Substitutions in a minibinder against an HK97 family phage prohead protease

The starting design was an 83-residue minibinder that laid its second helix and the neighboring third strand against an HK97 family phage prohead protease from Bacillaceae. All structures and effects described here were computed, and none was confirmed by experiment.

Target sequence: MTKPLVISGYALCWNERAFIHDDQGKFYEQFLPGAFVDSIKKRNQTVRYSHFSSLDFASAETGQLTLFEDEKGLSFRIELENNHENRLLYNLVRDGQIRHVSVGFKNAEFKVTKRGRRSFRLIKRAELVEISIVENPAYKTSIVRVGCNNSRLELISKIDKALSR

Starting binder sequence: MSFRLEIKEGSVIVFVRIRYKDGSSEELVFPFRARINPKLRRELERELAEKLANQPPVDSKASLFPIAVRLTRLIRRVLRLRR

Modelled complex:
């Protein structure tokens, strides 16, 4: 019997500052606790590699992706169907070739503060669309690893699967 | 396969069009945080043109992920980004 492939970790940690340099300028960004609580309850999220919208590895609505805000950050558990393509992703994580996660979000509600020449965005709420396994994250403390040692995520995953049937 | 670049201050976005054997196509988007000057842009364009030349149509979406990984690593190497 083929066992599902499990990967887990943190997509970001609360109050970690990321330096952003985009077409709107240079600023620091951080997520405050509670930023995704409403989005997790009300909207679907998918799992991608490097934000490719053409290939979703898992989703929350199927019960494969479990998300939970804890005291450290936005934690996740991903259950991948055990097939050739998903095994390639799993092996890249297992072998340490991809270690990080980035969030794809929209409609962020944030407060701006300034110190010296830099702006700081404190994101209070955002709509989480997807999480991506990435080589180079905006939030350096993000992490993905094989397996799951988070009992709250394991329990939530079981409940989510029971309800999606 | 073909490509195009979108370059802004501090970002480089590489778009690669993949053709499937059934005649359909789709566009892969590779965003990077990198500064690029004209010399490095020409090097990236040369490397992408060389890598993508003579590539046969892709069998299916199941083949897409290994291609995406290889292209991501090529682009990061040319842009001198950490693996």
């Amino acid at each position: 019997m083929t066992k599902p492939l499990v990967i887990s970790g943190y997509a970001l940690c609360w109050n970690e500052r990321a330096f952003i340099h985009d077409d709107q300028g240079k600023f620091y960004e951080q997520f405050l606790p509670g930023a995704f609580v409403d989005s997790i309850k009300k909207r679907n999220q998918t799992v991608r590699y490097s934000h490719f919208s053409s290939l979703d590895f898992a989703s929350a609505e199927t019960g494969q992706l479990t998300l939970f805000e804890d005291e450290k950050g936005l934690s996740f558990r991903i259950e991948l169907e055990n097939n050739h393509e998903n095994r390639l992703l799993y092996n890249l994580v297992r072998d340490g070739q991809i270690r990080h996660v980035s969030v794809g979000f929209k409609n962020a509600e944030f407060k701006v503060t300034k110190r010296g020449r830099r702006s700081f965005r404190l994101i209070k709420r955002a709509e989480l669309v997807e999480i991506s396994i990435v080589e180079n994250p905006a939030y350096k403390t993000s992490i993905v690893r094989v397996g799951c040692n988070n009992s709250r995520l394991e329990l939530i995953s079981k409940i989510d699967k029971a309800l999606s049937r | 396969m073909s490509f195009r670049l979108e370059i802004k201050e501090g970002s480089v976005i590489v778009f690669v069009r993949i053709r499937y054997k059934d005649g359909s196509s789709e566009e892969l988007v590779f965003p990077f945080r990198a500064r690029i000057n004209p010399k490095l842009r020409r090097e990236l364009e040369r490397e992408l043109a060389e890598k993508l030349a003579n590539q046969p149509p892709v069998d299916s979406k199941a083949s897409l992920f290994p291609i995406a990984v290889r292209l991501t690593r090529l682009i990061r190497r040319v842009l001198r980004l950490r693996r």

On the binder's second helix, F65 sat among target residues Y49, L55, F57, E85, L88, L89 and L92. Nearby, binder P66 touched target L88, A68 met Y49 and F52, and V69 met Y49 and L92. Farther along, binder T72 rested against target E135, and R73 hydrogen-bonded to Q97. From the third strand, binder L28 and F30 leaned on target F52, while E26 hydrogen-bonded to S54. Binder K8, on the first strand, formed a salt bridge with target D23. Each mutant was made from, and compared with, the best design so far, called the parent sequence.

The first mutant carried P66A, replacing the helix proline that touched target L88. Against the parent sequence, it likely won on binding by a large margin. A66 made no lasting target contact, but binder K61 now hydrogen-bonded to the backbone of target D56 and lay against E85, and binder A62 reached H84. Proline lacks the amide hydrogen used in helical hydrogen bonds, so alanine may have let this stretch settle more closely onto the target. P66A was carried forward.

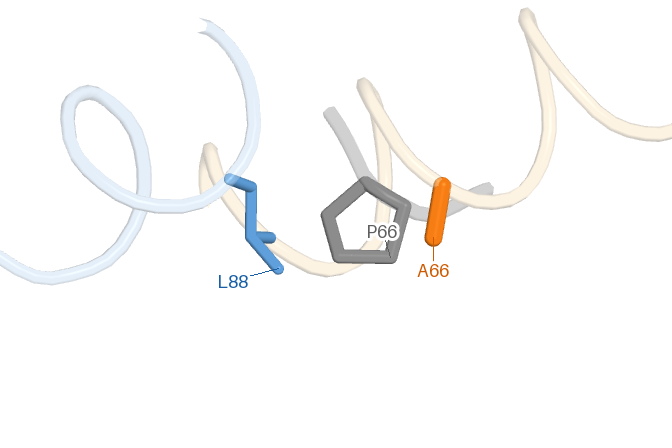
P66A beside target L88, with the old side chain in gray, the new one in orange and the target in blue. Dashes in these pictures mark polar contacts in a single prediction; the discussion ignores those that don't recur across predictions.

The next substitution was V29P, at a third-strand valine that only grazed target F52. This variant's predicted binding underperformed the parent sequence. P29 made fuller contact with F52, so the contacts did not explain the loss. Proline may have disturbed the strand that presented binder residues 28 and 30. The parent was retained.

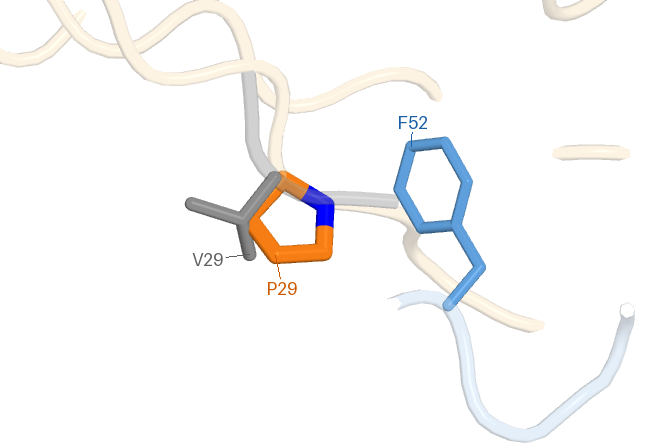
V29P beside target F52.

The third mutant combined E9P, Y20F, L64E and R76I. In the parent, loop residue E9 brushed target H21 and K26, and second-strand Y20 brushed S54. On the second helix, L64 lay against target S54 and L55, and R76 against E135. In terms of binding, the combination presumably made the binder far inferior to the parent, and it was dropped. P9 still brushed H21, F20 had no stable contact, and I76 stayed against E135. E64 hydrogen-bonded to S54 and remained beside L55, while binder R73 gained a salt bridge to E135 and a hydrogen bond to the Q97 backbone. A carboxylate beside the nonpolar L55 may have cost more than these bonds repaid, although no single substitution could be blamed.

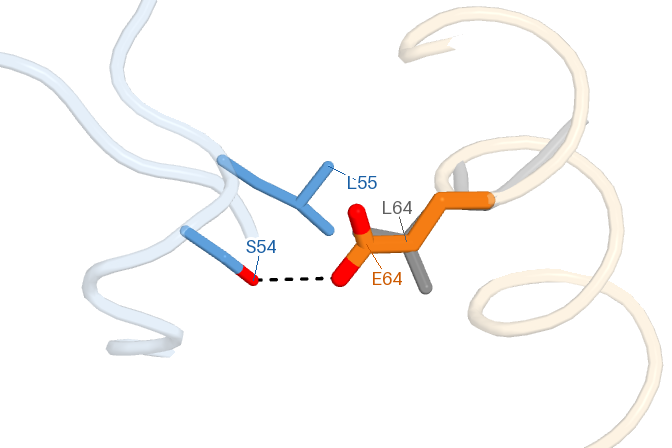
L64E with target S54 and L55.

K21V, E26V, L28F and T72N were then made together. Binder K21, in a loop, had no stable target contact, E26 hydrogen-bonded to target S54, and L28 touched F52. T72 lay against target E135 and, in this parent, hydrogen-bonded to Y49. The set was expected to strengthen the complex, and it became the parent sequence. V21 remained off the interface, V26 only skimmed S54, and binder A68 lost contact with F52. However, the larger F28 spanned target F52 and L55, and the amide of N72 hydrogen-bonded to both Y49 and E135. Broader nonpolar coverage and the added hydrogen bond were plausible sources of the gain, but their contributions were not separated.

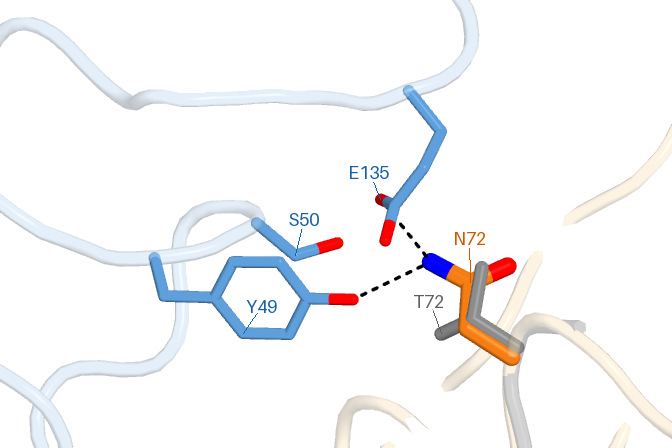
T72N with target Y49, S50 and E135.

The fifth mutant carried F28L, V29P, R33E and N54K. On the third strand, F28 covered target F52 and L55, V29 grazed F52, and R33 rested on H21, whereas N54 in the first helix had no regular contact. Against the parent sequence, this mutant likely tied on binding, and it was not kept. L28 reached only F52, P29 pressed against F52, and neither E33 nor K54 engaged the target. The salt bridge that binder K61 made with target D56 in the parent also disappeared. The contacts did not explain the tie, though it suggested that the lost interactions were individually modest or offset by other changes.

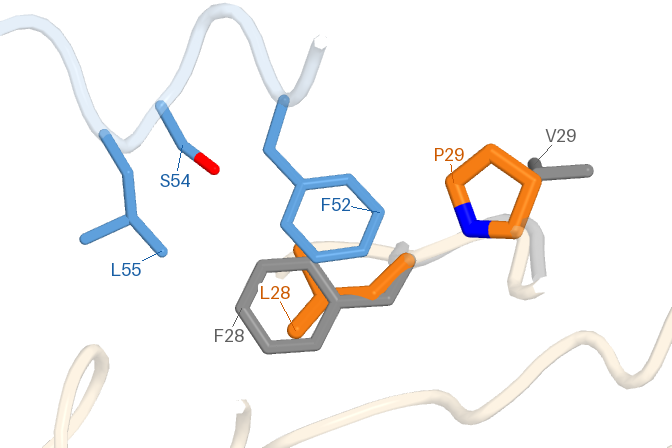
F28L and V29P with target F52, S54 and L55.

Next came V26Q, R33N, F65L and A68H. Binder V26 skimmed target S54, R33 touched H21, and A68 touched Y49, while F65 nestled among Y49, L55, F57, L88, L89 and L92. This variant's modelled binding fell far short of the parent's, and it was discarded. Q26 still skimmed S54, and N33 left the interface. L65 kept Y49, F57 and L89 but no longer reached L55, L88 or L92, and H68 extended to F52 and L55. The binder's F28 also lost L55, K61 lost its salt bridge, and N72 lost its hydrogen bond to Y49. An underfilled pocket at position 65, crowding at 68, or both could have been responsible.

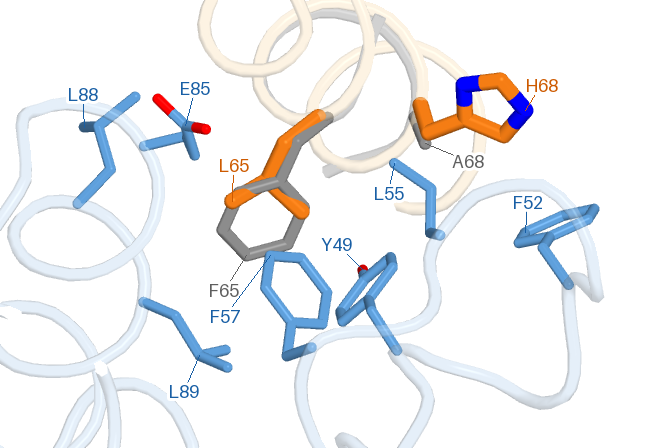
F65L and A68H with target Y49, F52, L55, F57, E85, L88 and L89.

V29P was then made alone in the current parent, where the valine still only grazed target F52. The substitution presumably left the binder inferior to the parent in binding, and valine was retained. P29 again made closer contact with F52. A loss in both backgrounds supported the inference that proline suited this strand poorly, and that other substitutions had masked its cost in the fifth mutant.

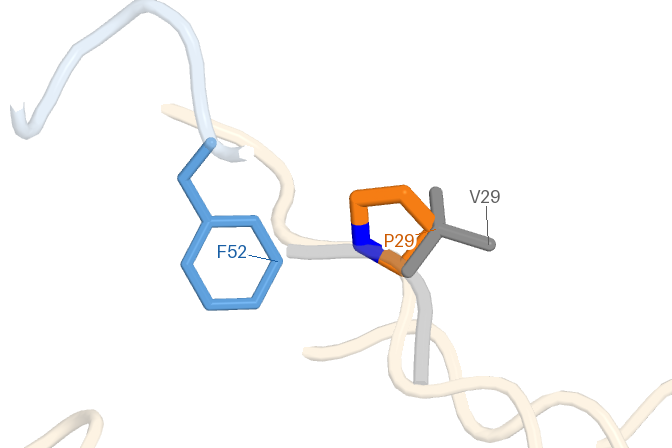
V29P in the updated parent, beside target F52.

The eighth mutant, V69G, removed the helix side chain that lay against target Y49 and L92. It was expected to weaken the complex greatly and was not adopted. No reliable bound arrangement was obtained, so new contacts could not be assigned. Glycine probably left a gap in the nonpolar interface, and its flexibility may also have destabilized the helix.

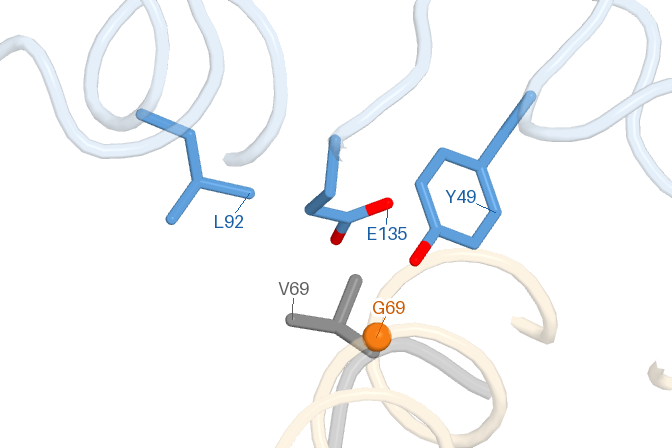
V69G laid onto the parent's pose, with target Y49, L92 and E135.

L64Y placed an aromatic ring where the binder's leucine touched target L55. Against the parent sequence, it likely lost heavily on binding, so leucine stayed. Y64 still touched L55, but binder F28 lost that residue, A68 lost Y49, and K61 lost its salt bridge to D56. The bulkier side chain seemed to displace its neighbors. Together with the earlier mutant containing L64E, this suggested that the position suited a nonpolar residue of moderate size.

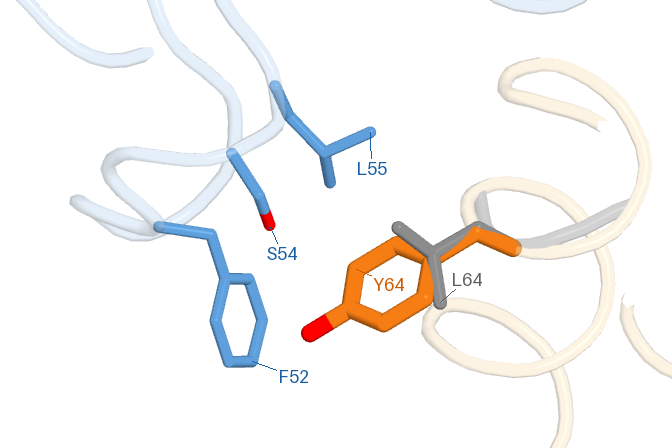
L64Y with target F52, S54 and L55.

The tenth mutant combined E9A, F28D, K61R and A68V. Binder E9 brushed target H21, F28 covered F52 and L55, and A68 touched Y49. K61 lay against E85 and held D56 through a salt bridge and a backbone hydrogen bond. The variant's predicted binding underperformed the parent by a wide margin, and it was set aside. D28 kept F52 but gave up L55, instead touching S53 and S54 and hydrogen-bonding to their side chains and backbones. R61 kept its backbone bond, touched L55 and moved its salt bridge to E85. V68 added F52, and A9 brushed D22 and D23. Elsewhere, binder I18 reached F52, N72 lay against Y49 and bonded to S50, and R33 left H21. The cost of stripping water from an aspartate beside F52 may have outweighed the new contacts, though the other substitutions could also have contributed.

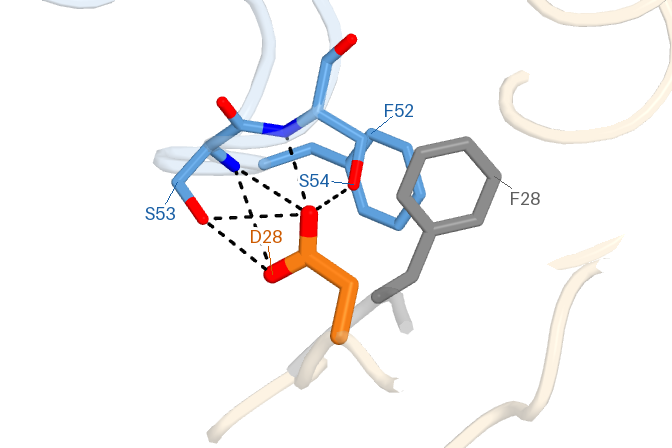
F28D with target F52, S53 and S54, the old binder laid onto the new pose.

R33M, K61F, R73H and R76H next replaced four basic residues. Binder R33 touched target H21, K61 engaged D56 and E85, R73 hydrogen-bonded to Q97, and R76 lightly touched E135 and N136. In terms of binding, the set presumably put the binder on par with the parent, which was retained. M33 kept H21, and F61 spread across L55, D56, F57 and E85. H73 hydrogen-bonded to E135 in place of Q97, H76 skimmed N136, and binder A62 lost H84. These positions apparently could exchange charged interactions for other contacts with little net effect.

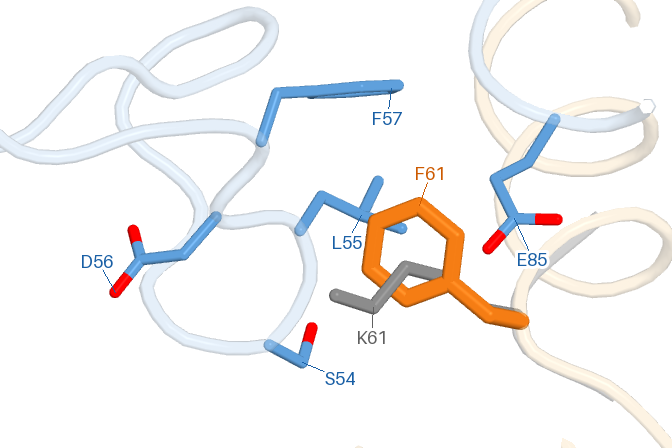
K61F with target S54, L55, D56, F57 and E85.

A34Q altered a binder loop residue that had no regular target contact. It was expected to leave the strength of the complex about unchanged and was not carried forward. Q34 also stayed clear of the target. Neighboring binder R33 gained contact with target D22 and a salt bridge to D23, while K61 lost its bridge to D56. Such exposed ion pairs may have been weak or interchangeable.

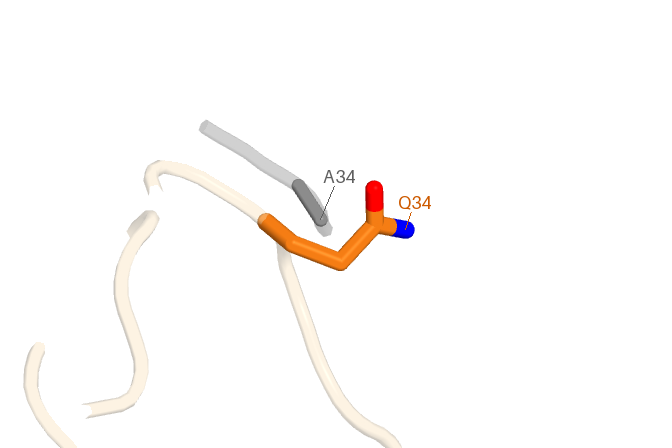
A34Q, with no target residue close enough to be drawn.

L81R introduced a charge near the end of the second helix, where the leucine did not engage the target. Against the parent sequence, it likely tied on binding, and the parent stood. R81 formed no stable contact either, probably because the position lay outside the interface.

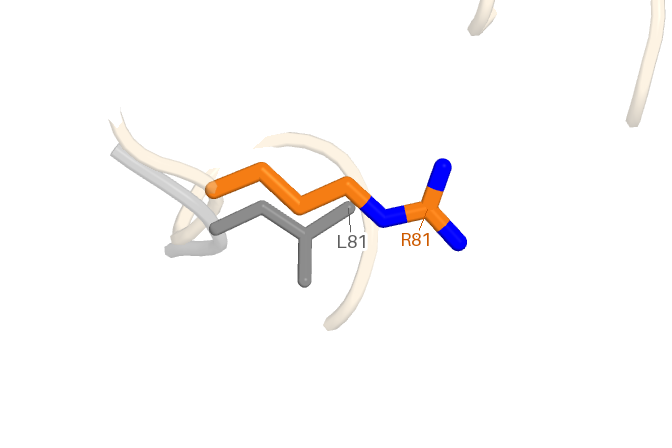
L81R, with no target residue near enough to show.

A68G removed the binder methyl group that rested on target Y49. This variant's computed binding underperformed the parent sequence, and alanine was kept. G68 scarcely reached Y49, and the salt bridge from binder K61 to target D56 was absent. The methyl group probably supplied both a snug contact and helix stability. Histidine and valine here had appeared only in combinations predicted to bind far worse, so larger residues remained in doubt.

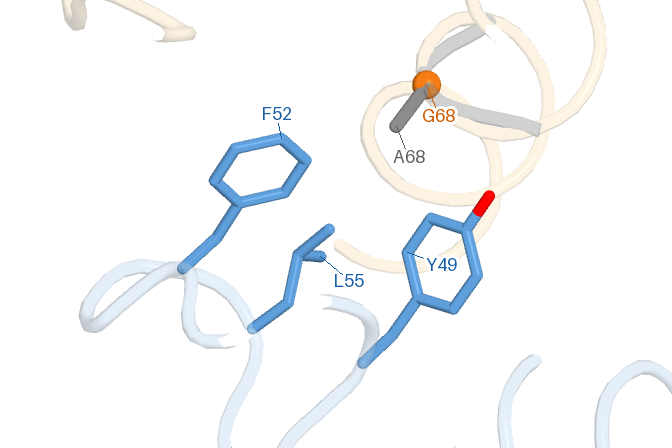
A68G with target Y49, F52 and L55.

The fifteenth mutant carried E9K, F28V, F30E and A62M. Binder E9 brushed target H21, F28 covered F52 and L55, F30 leaned on F52, and A62 sat against H84 and E85. These substitutions presumably made the binder far inferior to the parent in binding, and they were not kept. The model gave no trustworthy placement from which to read contacts. Removing both rings around target F52 was a plausible cause, but methionine could also have crowded position 62.

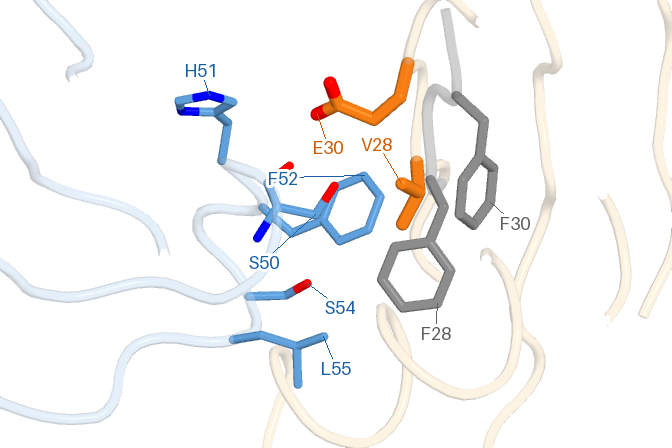
F30E and F28V laid onto the parent's pose, with target S50, H51, F52, S54 and L55.

The best design overall was therefore the fourth mutant, which differed from the start by K21V, E26V, L28F, T72N and P66A. It was predicted to bind far better than the starting design, and its interface was modelled with confidence.

Final binder sequence: MSFRLEIKEGSVIVFVRIRYVDGSSVEFVFPFRARINPKLRRELERELAEKLANQPPVDSKASLFAIAVRLNRLIRRVLRLRR

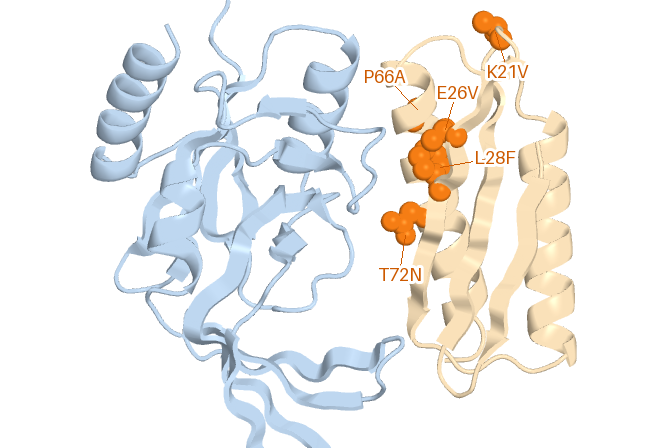
The final complex, with the target in pale blue, the binder in pale orange and the side chains changed from the start as orange spheres.

For this target, the predictions favored a closely fitted nonpolar face over Y49, F52, L55, F57, L88, L89 and L92. On the binder's helix, that meant a medium aliphatic residue at 64, a small alanine at 68, a branched valine at 69, and alanine rather than proline at 66. They also favored a large aromatic at 65, nonpolar side chains at 28 and 30 around target F52, and an amide at 72 bonding to Y49 and E135, although these positions were changed only in combinations. Binder positions 33, 34, 61, 73, 76 and 81 appeared more permissive. The predictions argued against proline at 29, glycine at 68 or 69, tyrosine at 64 and, less certainly, acidic residues at 28, 30 or 64, even where these added hydrogen bonds.